The starting design was an antibody Fv that sat against the helices of an MSMEG_0570 family nitrogen starvation response protein from Gammaproteobacteria.

Target sequence: MPSVNFTVKWPNGEQIQYYSPSTVIYKYLSMGQCYPSTQFLHQVENGLYAASERIRACYGFACSSAMDNLAMIKHQARLFELSPEDQITVIEMTNK

Starting design: VH: QVQLVQSGAEVKKPGASVKVSCKGSGYTFRQHYMHWVRQAPGQRLEWIGEIFPLLGTPKYNQKFKGRVTLTVDISASTAYMELSSLRSEDTAVYYCARDALRLRFAYALDIWGQGTLVTVSS VL: DVVMTQSPLSLPVTPGEPASISCRSSQSLDDYFLIDLLNWYLQKPGQSPQLLIYGASNRFSGVPDRFSGSGSGTDFTLKISRVEAEDVGVYYCMQSLHSPFTFGQGTKVEIK

The predicted pose of the binder on its target:
């Protein structure tokens, strides 16, 4: 099952690469798209839960890498103390 | 099932240190913040700090900064709280509590340890 | 630090009657997630605290529907529509928006 690396540009300009174990993440994020912070956080959470569920359906186990990446995104959002008008950009998405 | 099991009660003299352990089971330990909260007799709950196990990053209530150290051992699924330079007013029950990943940034503490009584007396 | 003020501090109730607990914060708890970071816990006698309500109004899994939370900003309420004997204990609100996270004084609910 193909996986996806996606790179997020955070409001302070920091660029961080994250990992989805399933291409289902493309239903939730688009390369080049700029999102309001609240929309991004909702969509990436839903996308990584969907990726984890896809892996569970295929293998019978919850995907730890999808949830690790969600935890890291949640951590990064805590550090930035985002406001609703802050913008987050998905600058790259590549299949692996 | 998800649970947090803490180390046993401790009796310490003023000036000593205490290290309380909290072993998590039934979930992926590294993905959930671990919080520490204490309750002195007859007092409200008091937040001590938190640690993100995946990166080992702690954050402390400034009231305890310089005296408290939060650490984790991911391979053992265990969090530790060490409090130094103990005083009689540090006598309390110390709890570990898990931050809920699935509750989406609510910082709710969904699973609590059984508590560890630390008594500081001369 | 954000000060959390609960009222009443002691709440004797007759079984089957409603109970209401107020929690006021010294600062707004609205955040960029469009939820209030206000949670309610129950500490039954001799037990660890347990989560009842998160995000001001969402019941945690397994919590009976007689418990409900409401409010926003600085003013929050926990209601128990019909108090049962198992509901005795100390109820705490907690804010988790501003570091350090802080709790209210607690409201002791007991059967009279």
């Amino acid at each position: 099952m193909p996986s996806v690396n996606f790179t997020v540009k955070w409001p302070n300009g920091e660029q961080i690469q994250y990992y989805s174990p399933s291409t289902v993440i493309y239903k939730y994020l688009s390369m080049g798209q700029c999102y309001p912070s609240t929309q991004f956080l909702h969509q990436v959470e839903n996308g990584l839960y969907a990726a984890s569920e896809r892996i569970r359906a295929c293998y019978g186990f919850a995907c730890s890498s999808a949830m690790d990446n969600l935890a890291m995104i949640k951590h990064q959002a805590r550090l930035f103390e985002l406001s609703p008008e802050d913008q987050i950009t998905v600058i790259e998405m590549t299949n692996k | 099932q998800v649970q947090l099991v803490q180390s046993g009660a401790e009796v310490k003299k003023p000036g000593a240190s205490v290290k309380v352990s909290c072993k998590g089971s039934g979930y992926t330990f590294r993905q959930h913040y671990m919080h520490w909260v204490r309750q002195a007799p007859g007092q409200r709950l008091e937040w001590i700090g938190e640690i993100f196990p995946l990166l080992g990053t702690p954050k402390y209530n400034q009231k305890f900064k310089g005296r408290v150290t939060l650490t984790v051992d991911i391979s053992a699924s265990t969090a530790y709280m060490e409090l130094s330079s103990l005083r009689s007013e540090d006598t309390a029950v110390y709890y570990c509590a898990r931050d809920a990943l699935r509750l989406r940034f609510a910082y709710a503490l969904d699973i609590w340890g059984q508590g560890t009584l630390v008594t500081v007396s001369s | 630090d954000v000060v959390m003020t609960q009222s009443p501090l002691s709440l004797p109730v007759t079984p089957g009657e409603p109970a209401s607990i107020s929690c006021r914060s010294s600062q707004s708890l609205d955040d960029y997630f469009l939820i209030d970071l206000l949670n309610w816990y129950l500490q039954k006698p001799g037990q660890s605290p347990q989560l009842l309500i998160y995000g001001a109004s969402n019941r945690f899994s397994g919590v009976p529907d007689r418990f409900s939370g409401s409010g926003s900003g600085t003013d929050f309420t926990l209601k128990i529509s019909r108090v049962e004997a198992e509901d005795v204990g100390v109820y705490y609100c907690m804010q988790s928006l501003h570091s350090p996270f802080t709790f209210g004084q607690g409201t002791k609910v007991e059967i009279k």

All structures and binding effects described here were computed, not measured. Binder residues are marked HC (heavy chain) or LC (light chain) and numbered sequentially along each chain; unmarked residues belong to the target.

CDR-H1 and CDR-H2 lay along the stretch from S64 to R78. CDR-H3 formed salt bridges with E45 and R78 and rested against L70, A71 and K74, while CDR-L1 covered L41 and the loop from L82 to P84.

## Variant 1: HC L101→F

HC L101, which touched L70, A71 and K74, was changed to phenylalanine. Predicted affinity improved, and this variant became the current lead. The new residue lay against M67, L70 and A71 and hydrogen-bonded to K74 through its backbone. The larger ring probably covered this hydrophobic patch more fully.

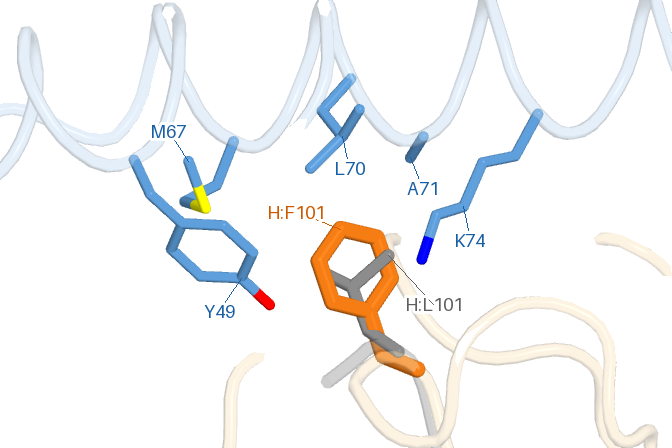
HC L101→F, with the old side chain in gray, the new one in orange, and target Y49, M67, L70, A71 and K74 in blue. Only one of the repeated predictions is pictured each time, with dashes for its possible hydrogen bonds; the text counts only contacts that most of the models share.

## Variant 2: HC E50→M and LC Y32→F

HC E50 formed a salt bridge with R78, and LC Y32 contacted L41, L82 and S83. The model suggested that these substitutions left affinity far lower than the current lead's. No reliable pose emerged. Removing a charge partner of R78 was a plausible cause, but neither change was tested alone.

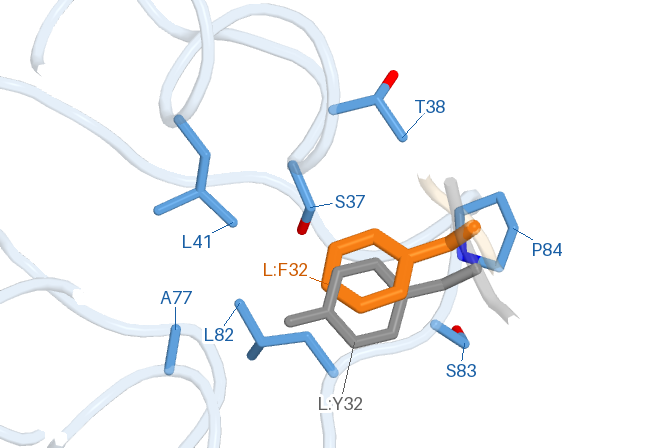
LC Y32→F beside target L41, L82, S83 and P84.

## Variant 3: HC T57→S and HC F101→K

HC T57 touched H75, while HC F101 covered M67, L70 and A71. The pair of substitutions was expected to weaken binding severely and was dropped. The binder could not be placed with confidence. Burying lysine's charge in a hydrophobic patch may have been costly, though the serine could have contributed.

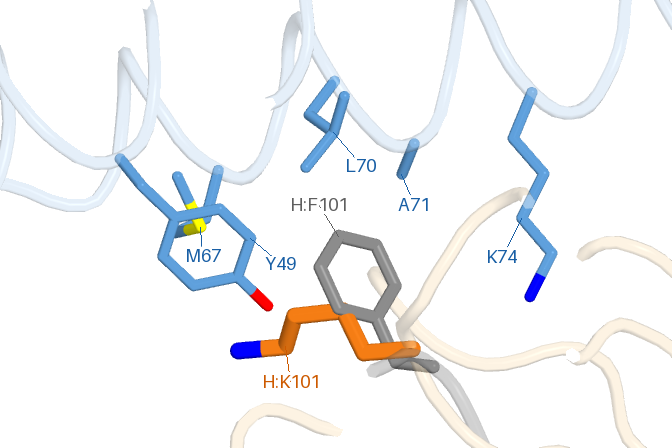
HC F101→K among target Y49, M67, L70, A71 and K74.

## Variant 4: HC D99→E and LC F33→L

HC D99, salt-bridged to R78, became glutamate, and LC F33, against T38 and L41, became leucine. Predicted affinity improved greatly, and both substitutions entered the current lead.

HC E99 kept the salt bridge, while LC L33 touched L41 and made a backbone hydrogen bond to H42. Elsewhere, HC F101 reached Y49, HC L103 reached H42, and the LC Y32 backbone bonded to T38. The longer acid and smaller hydrophobe may have let both loops seat better, but their shares could not be separated.

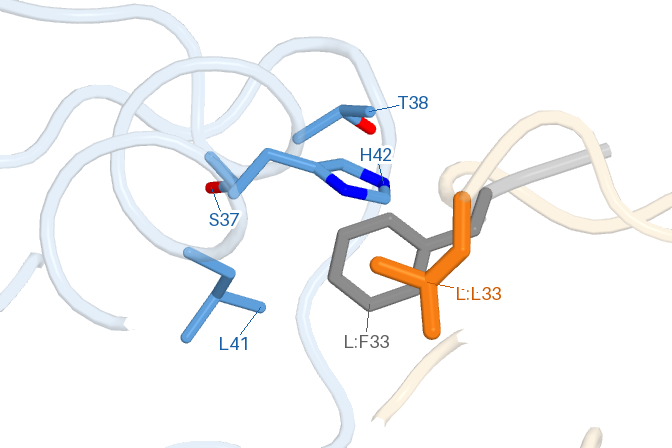
LC F33→L near target S37, T38, L41 and H42.

## Variant 5: LC L34→F

LC L34 only grazed T38. The model suggested that phenylalanine left affinity about where it was, so the current lead stood. The ring found no lasting target contact, and LC Y32 lost its packing against L41. Position LC 34 appeared peripheral.

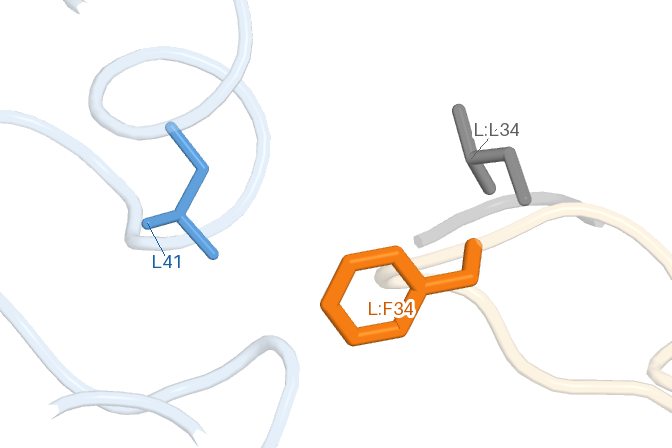
LC L34→F near target L41, with the earlier binder superimposed on the new pose.

## Variant 6: HC F101→L and HC L103→F

HC F101 contacted Y49, M67, L70, A71 and K74, and HC L103 lay among L41, H42, E45 and K74. Together, the substitutions were expected to weaken binding, and neither was kept.

HC L101 no longer packed against Y49, L70 or K74, and HC F103 lost H42. New contacts, including a salt bridge from HC E99 to K74, apparently failed to offset the poorer packing. Either substitution could have been responsible.

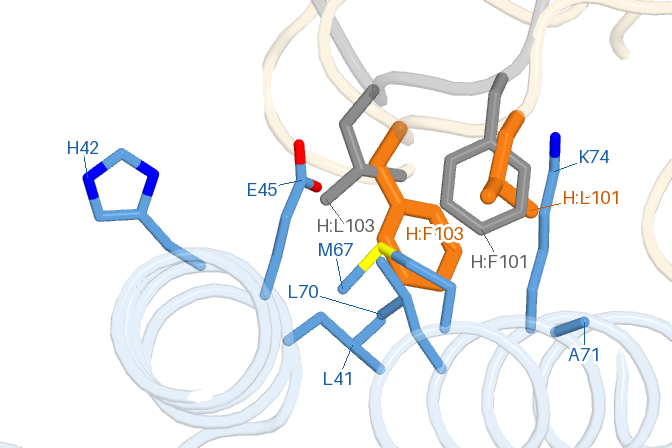
HC F101→L and HC L103→F with target L41, E45, M67, A71 and K74.

## Variant 7: HC R102→T

HC R102, which rested against Y49, was replaced by threonine. Predicted affinity worsened relative to the current lead. Threonine merely brushed E45, Y49 and K74, and neighboring HC L103 lost its hold on H42 and E45. A short, branched side chain probably lacked the reach to support this part of the loop.

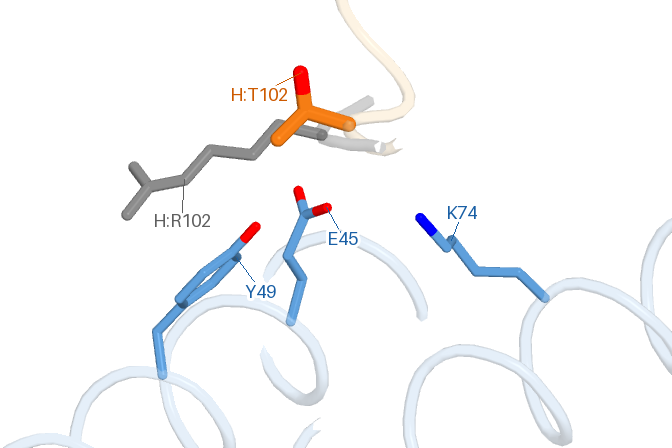
HC R102→T beside target E45, Y49 and K74.

## Variant 8: HC F52→S

HC F52 lay across A71, M72 and H75. Serine was expected to weaken binding sharply and was not retained. It touched and hydrogen-bonded to H75 but gave up A71 and M72, and HC Q31 lost its bond to the S64 backbone. The polar contact seemed a poor exchange for broad nonpolar coverage.

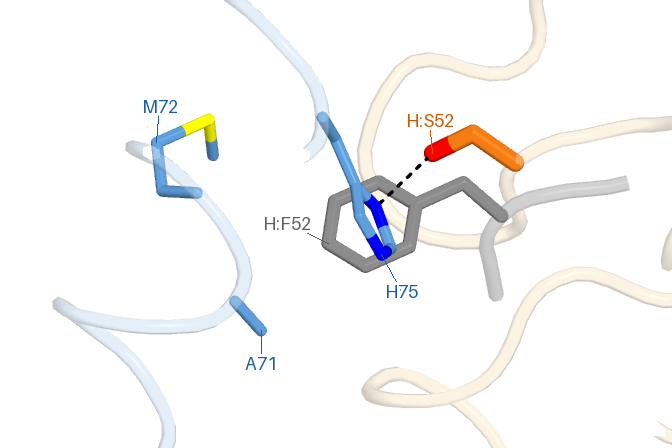
HC F52→S facing target A71, M72 and H75.

## Variant 9: HC Q31→L and LC Y32→I

HC Q31 touched M67 and hydrogen-bonded to D68 and the S64 backbone. LC Y32 contacted L41, L82 and P84, with a backbone bond to T38. The model suggested that the substitutions left affinity roughly unchanged, and the current lead stayed.

HC L31 packed against M67 and D68, LC I32 scarcely reached P84, and HC R102 gained a hydrogen bond to Y49. Gains and losses may have cancelled.

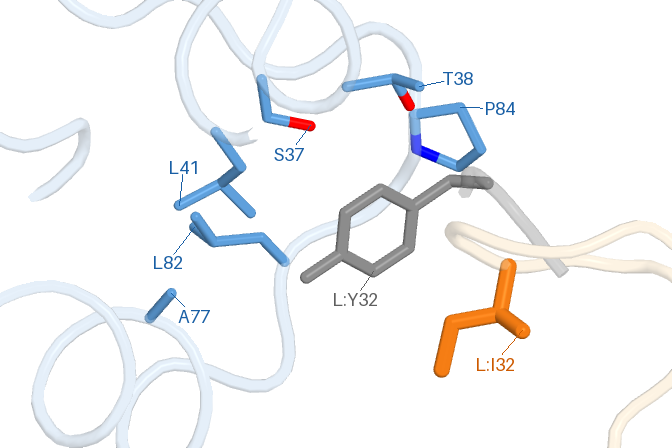
LC Y32→I near target T38, L41, L82 and P84.

## Variant 10: HC E99→G

HC E99, a salt-bridge partner of R78, became glycine. Predicted affinity fell far below the current lead's, and no dependable pose was obtained. Glycine removed the acid facing R78 and may also have loosened CDR-H3.

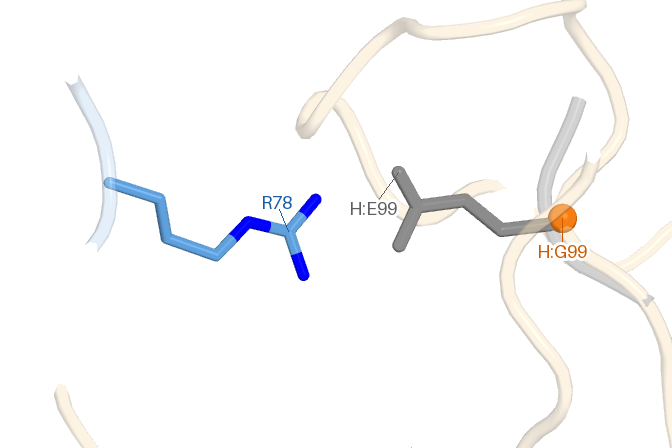
HC E99→G opposite target R78, with the variant superimposed on the earlier design's pose.

## Variant 11: HC L103→H

HC L103 contacted L41, H42, E45 and K74, and its backbone bonded to E45. The model suggested that histidine left affinity far lower than before, so leucine stayed. Histidine made only glancing contact with H42, E45 and K74, and LC Y32 lost its bond to T38. A flat, polar ring probably fitted this site poorly.

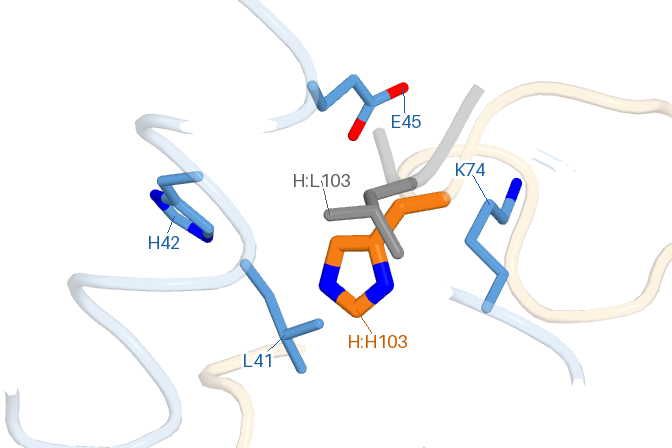
HC L103→H among target L41, H42, E45 and K74.

## Variant 12: HC L103→Y

The same leucine, between L41, H42, E45 and K74, was changed to tyrosine. This was expected to weaken binding and was set aside. Tyrosine kept the backbone bond to E45 but packed only against L41. Together with the histidine and phenylalanine variants, this suggested a preference for a compact aliphatic shape.

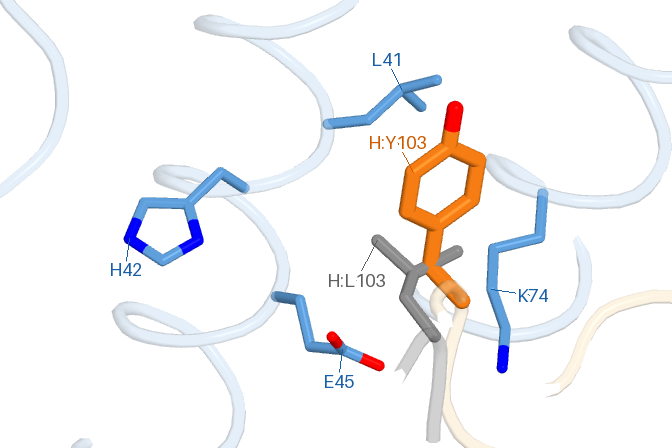
HC L103→Y among target L41, H42, E45 and K74.

## Variant 13: LC D30→L

LC D30, which had no persistent target contact, became leucine. Predicted affinity improved, making this variant the current lead. Leucine made no stable contact either, although LC L33 gained T38 and HC L103 lost H42. These shifts did not clearly explain the gain.

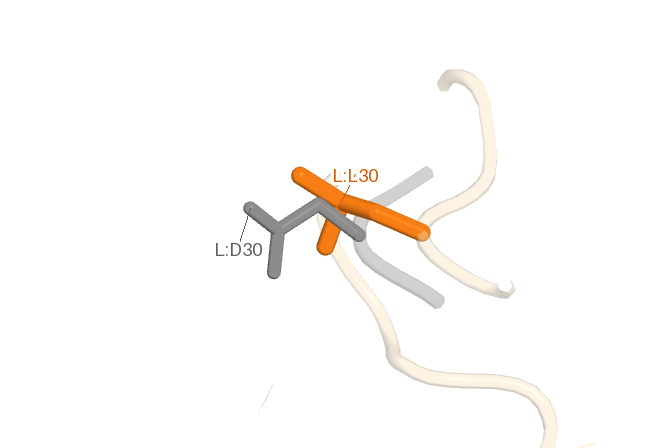
LC D30→L, with no target residue near enough to be drawn.

## Variant 14: HC R102→F

HC R102 leaned on Y49. The model suggested that phenylalanine left affinity about where it was, and arginine was retained. The ring contacted E45, Y49 and M67, while HC F101 lost Y49. Given the threonine result, size seemed to matter more here than positive charge.

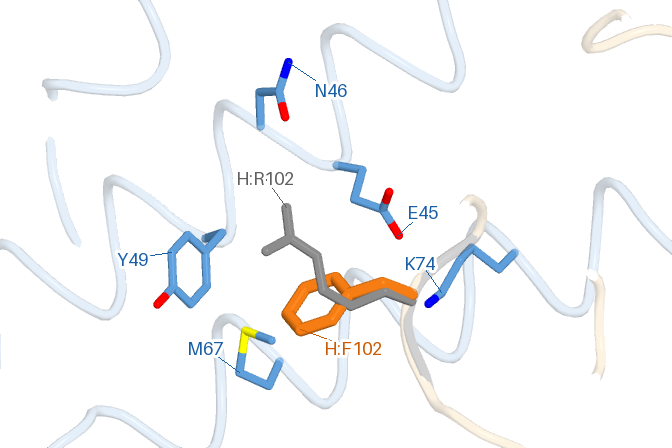
HC R102→F near target E45, Y49 and M67.

## Variant 15: LC Y32→L

LC Y32 contacted S37, L41, L82 and S83 and bonded to T38 through its backbone. Leucine was expected to weaken binding and was not adopted. It kept the backbone bond and touched L82 and P84, but lost S37, L41 and S83. Tyrosine probably spanned helix and loop better; in variant 9, HC Q31→L may have masked a similar cost from isoleucine.

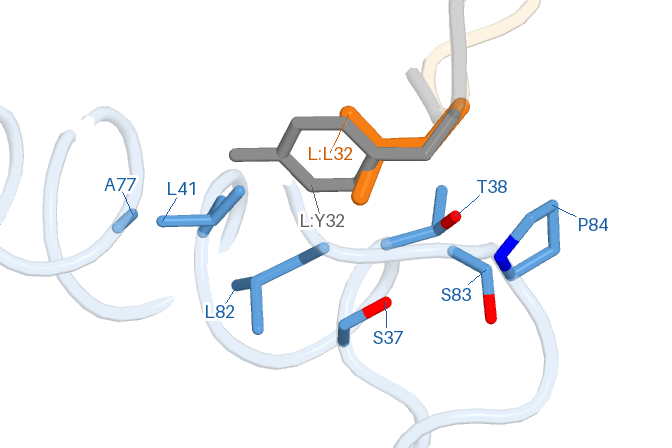
LC Y32→L beside target S37, T38, L41, L82, S83 and P84.

## The final design and the target's preferences

The best design was variant 13, carrying HC D99→E, HC L101→F, LC D30→L and LC F33→L. Its predicted binding was far stronger than that of the starting design.

Final design: VH: QVQLVQSGAEVKKPGASVKVSCKGSGYTFRQHYMHWVRQAPGQRLEWIGEIFPLLGTPKYNQKFKGRVTLTVDISASTAYMELSSLRSEDTAVYYCAREAFRLRFAYALDIWGQGTLVTVSS VL: DVVMTQSPLSLPVTPGEPASISCRSSQSLLDYLLIDLLNWYLQKPGQSPQLLIYGASNRFSGVPDRFSGSGSGTDFTLKISRVEAEDVGVYYCMQSLHSPFTFGQGTKVEIK

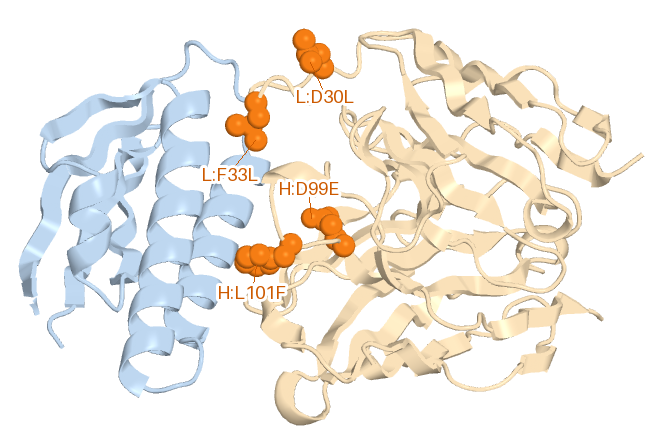
The final complex, with the target in pale blue, the binder in pale orange and the side chains that differ from the start as orange spheres.

The predictions favored aromatic rings at HC 52 and HC 101 over the hydrophobic face formed by M67, L70, A71 and M72. They also favored acids facing R78, at HC 99 and probably HC 50. Around L41, E45 and Y49, they preferred leucine at HC 103, a large side chain at HC 102 and tyrosine at LC 32. Leucine at LC 33 was supported only jointly with glutamate at HC 99, and the benefit of leucine at LC 30 remained unexplained. The computed results argued against small side chains at HC 52, HC 99 and HC 102, rings at HC 103 and, less certainly, a positive charge at HC 101.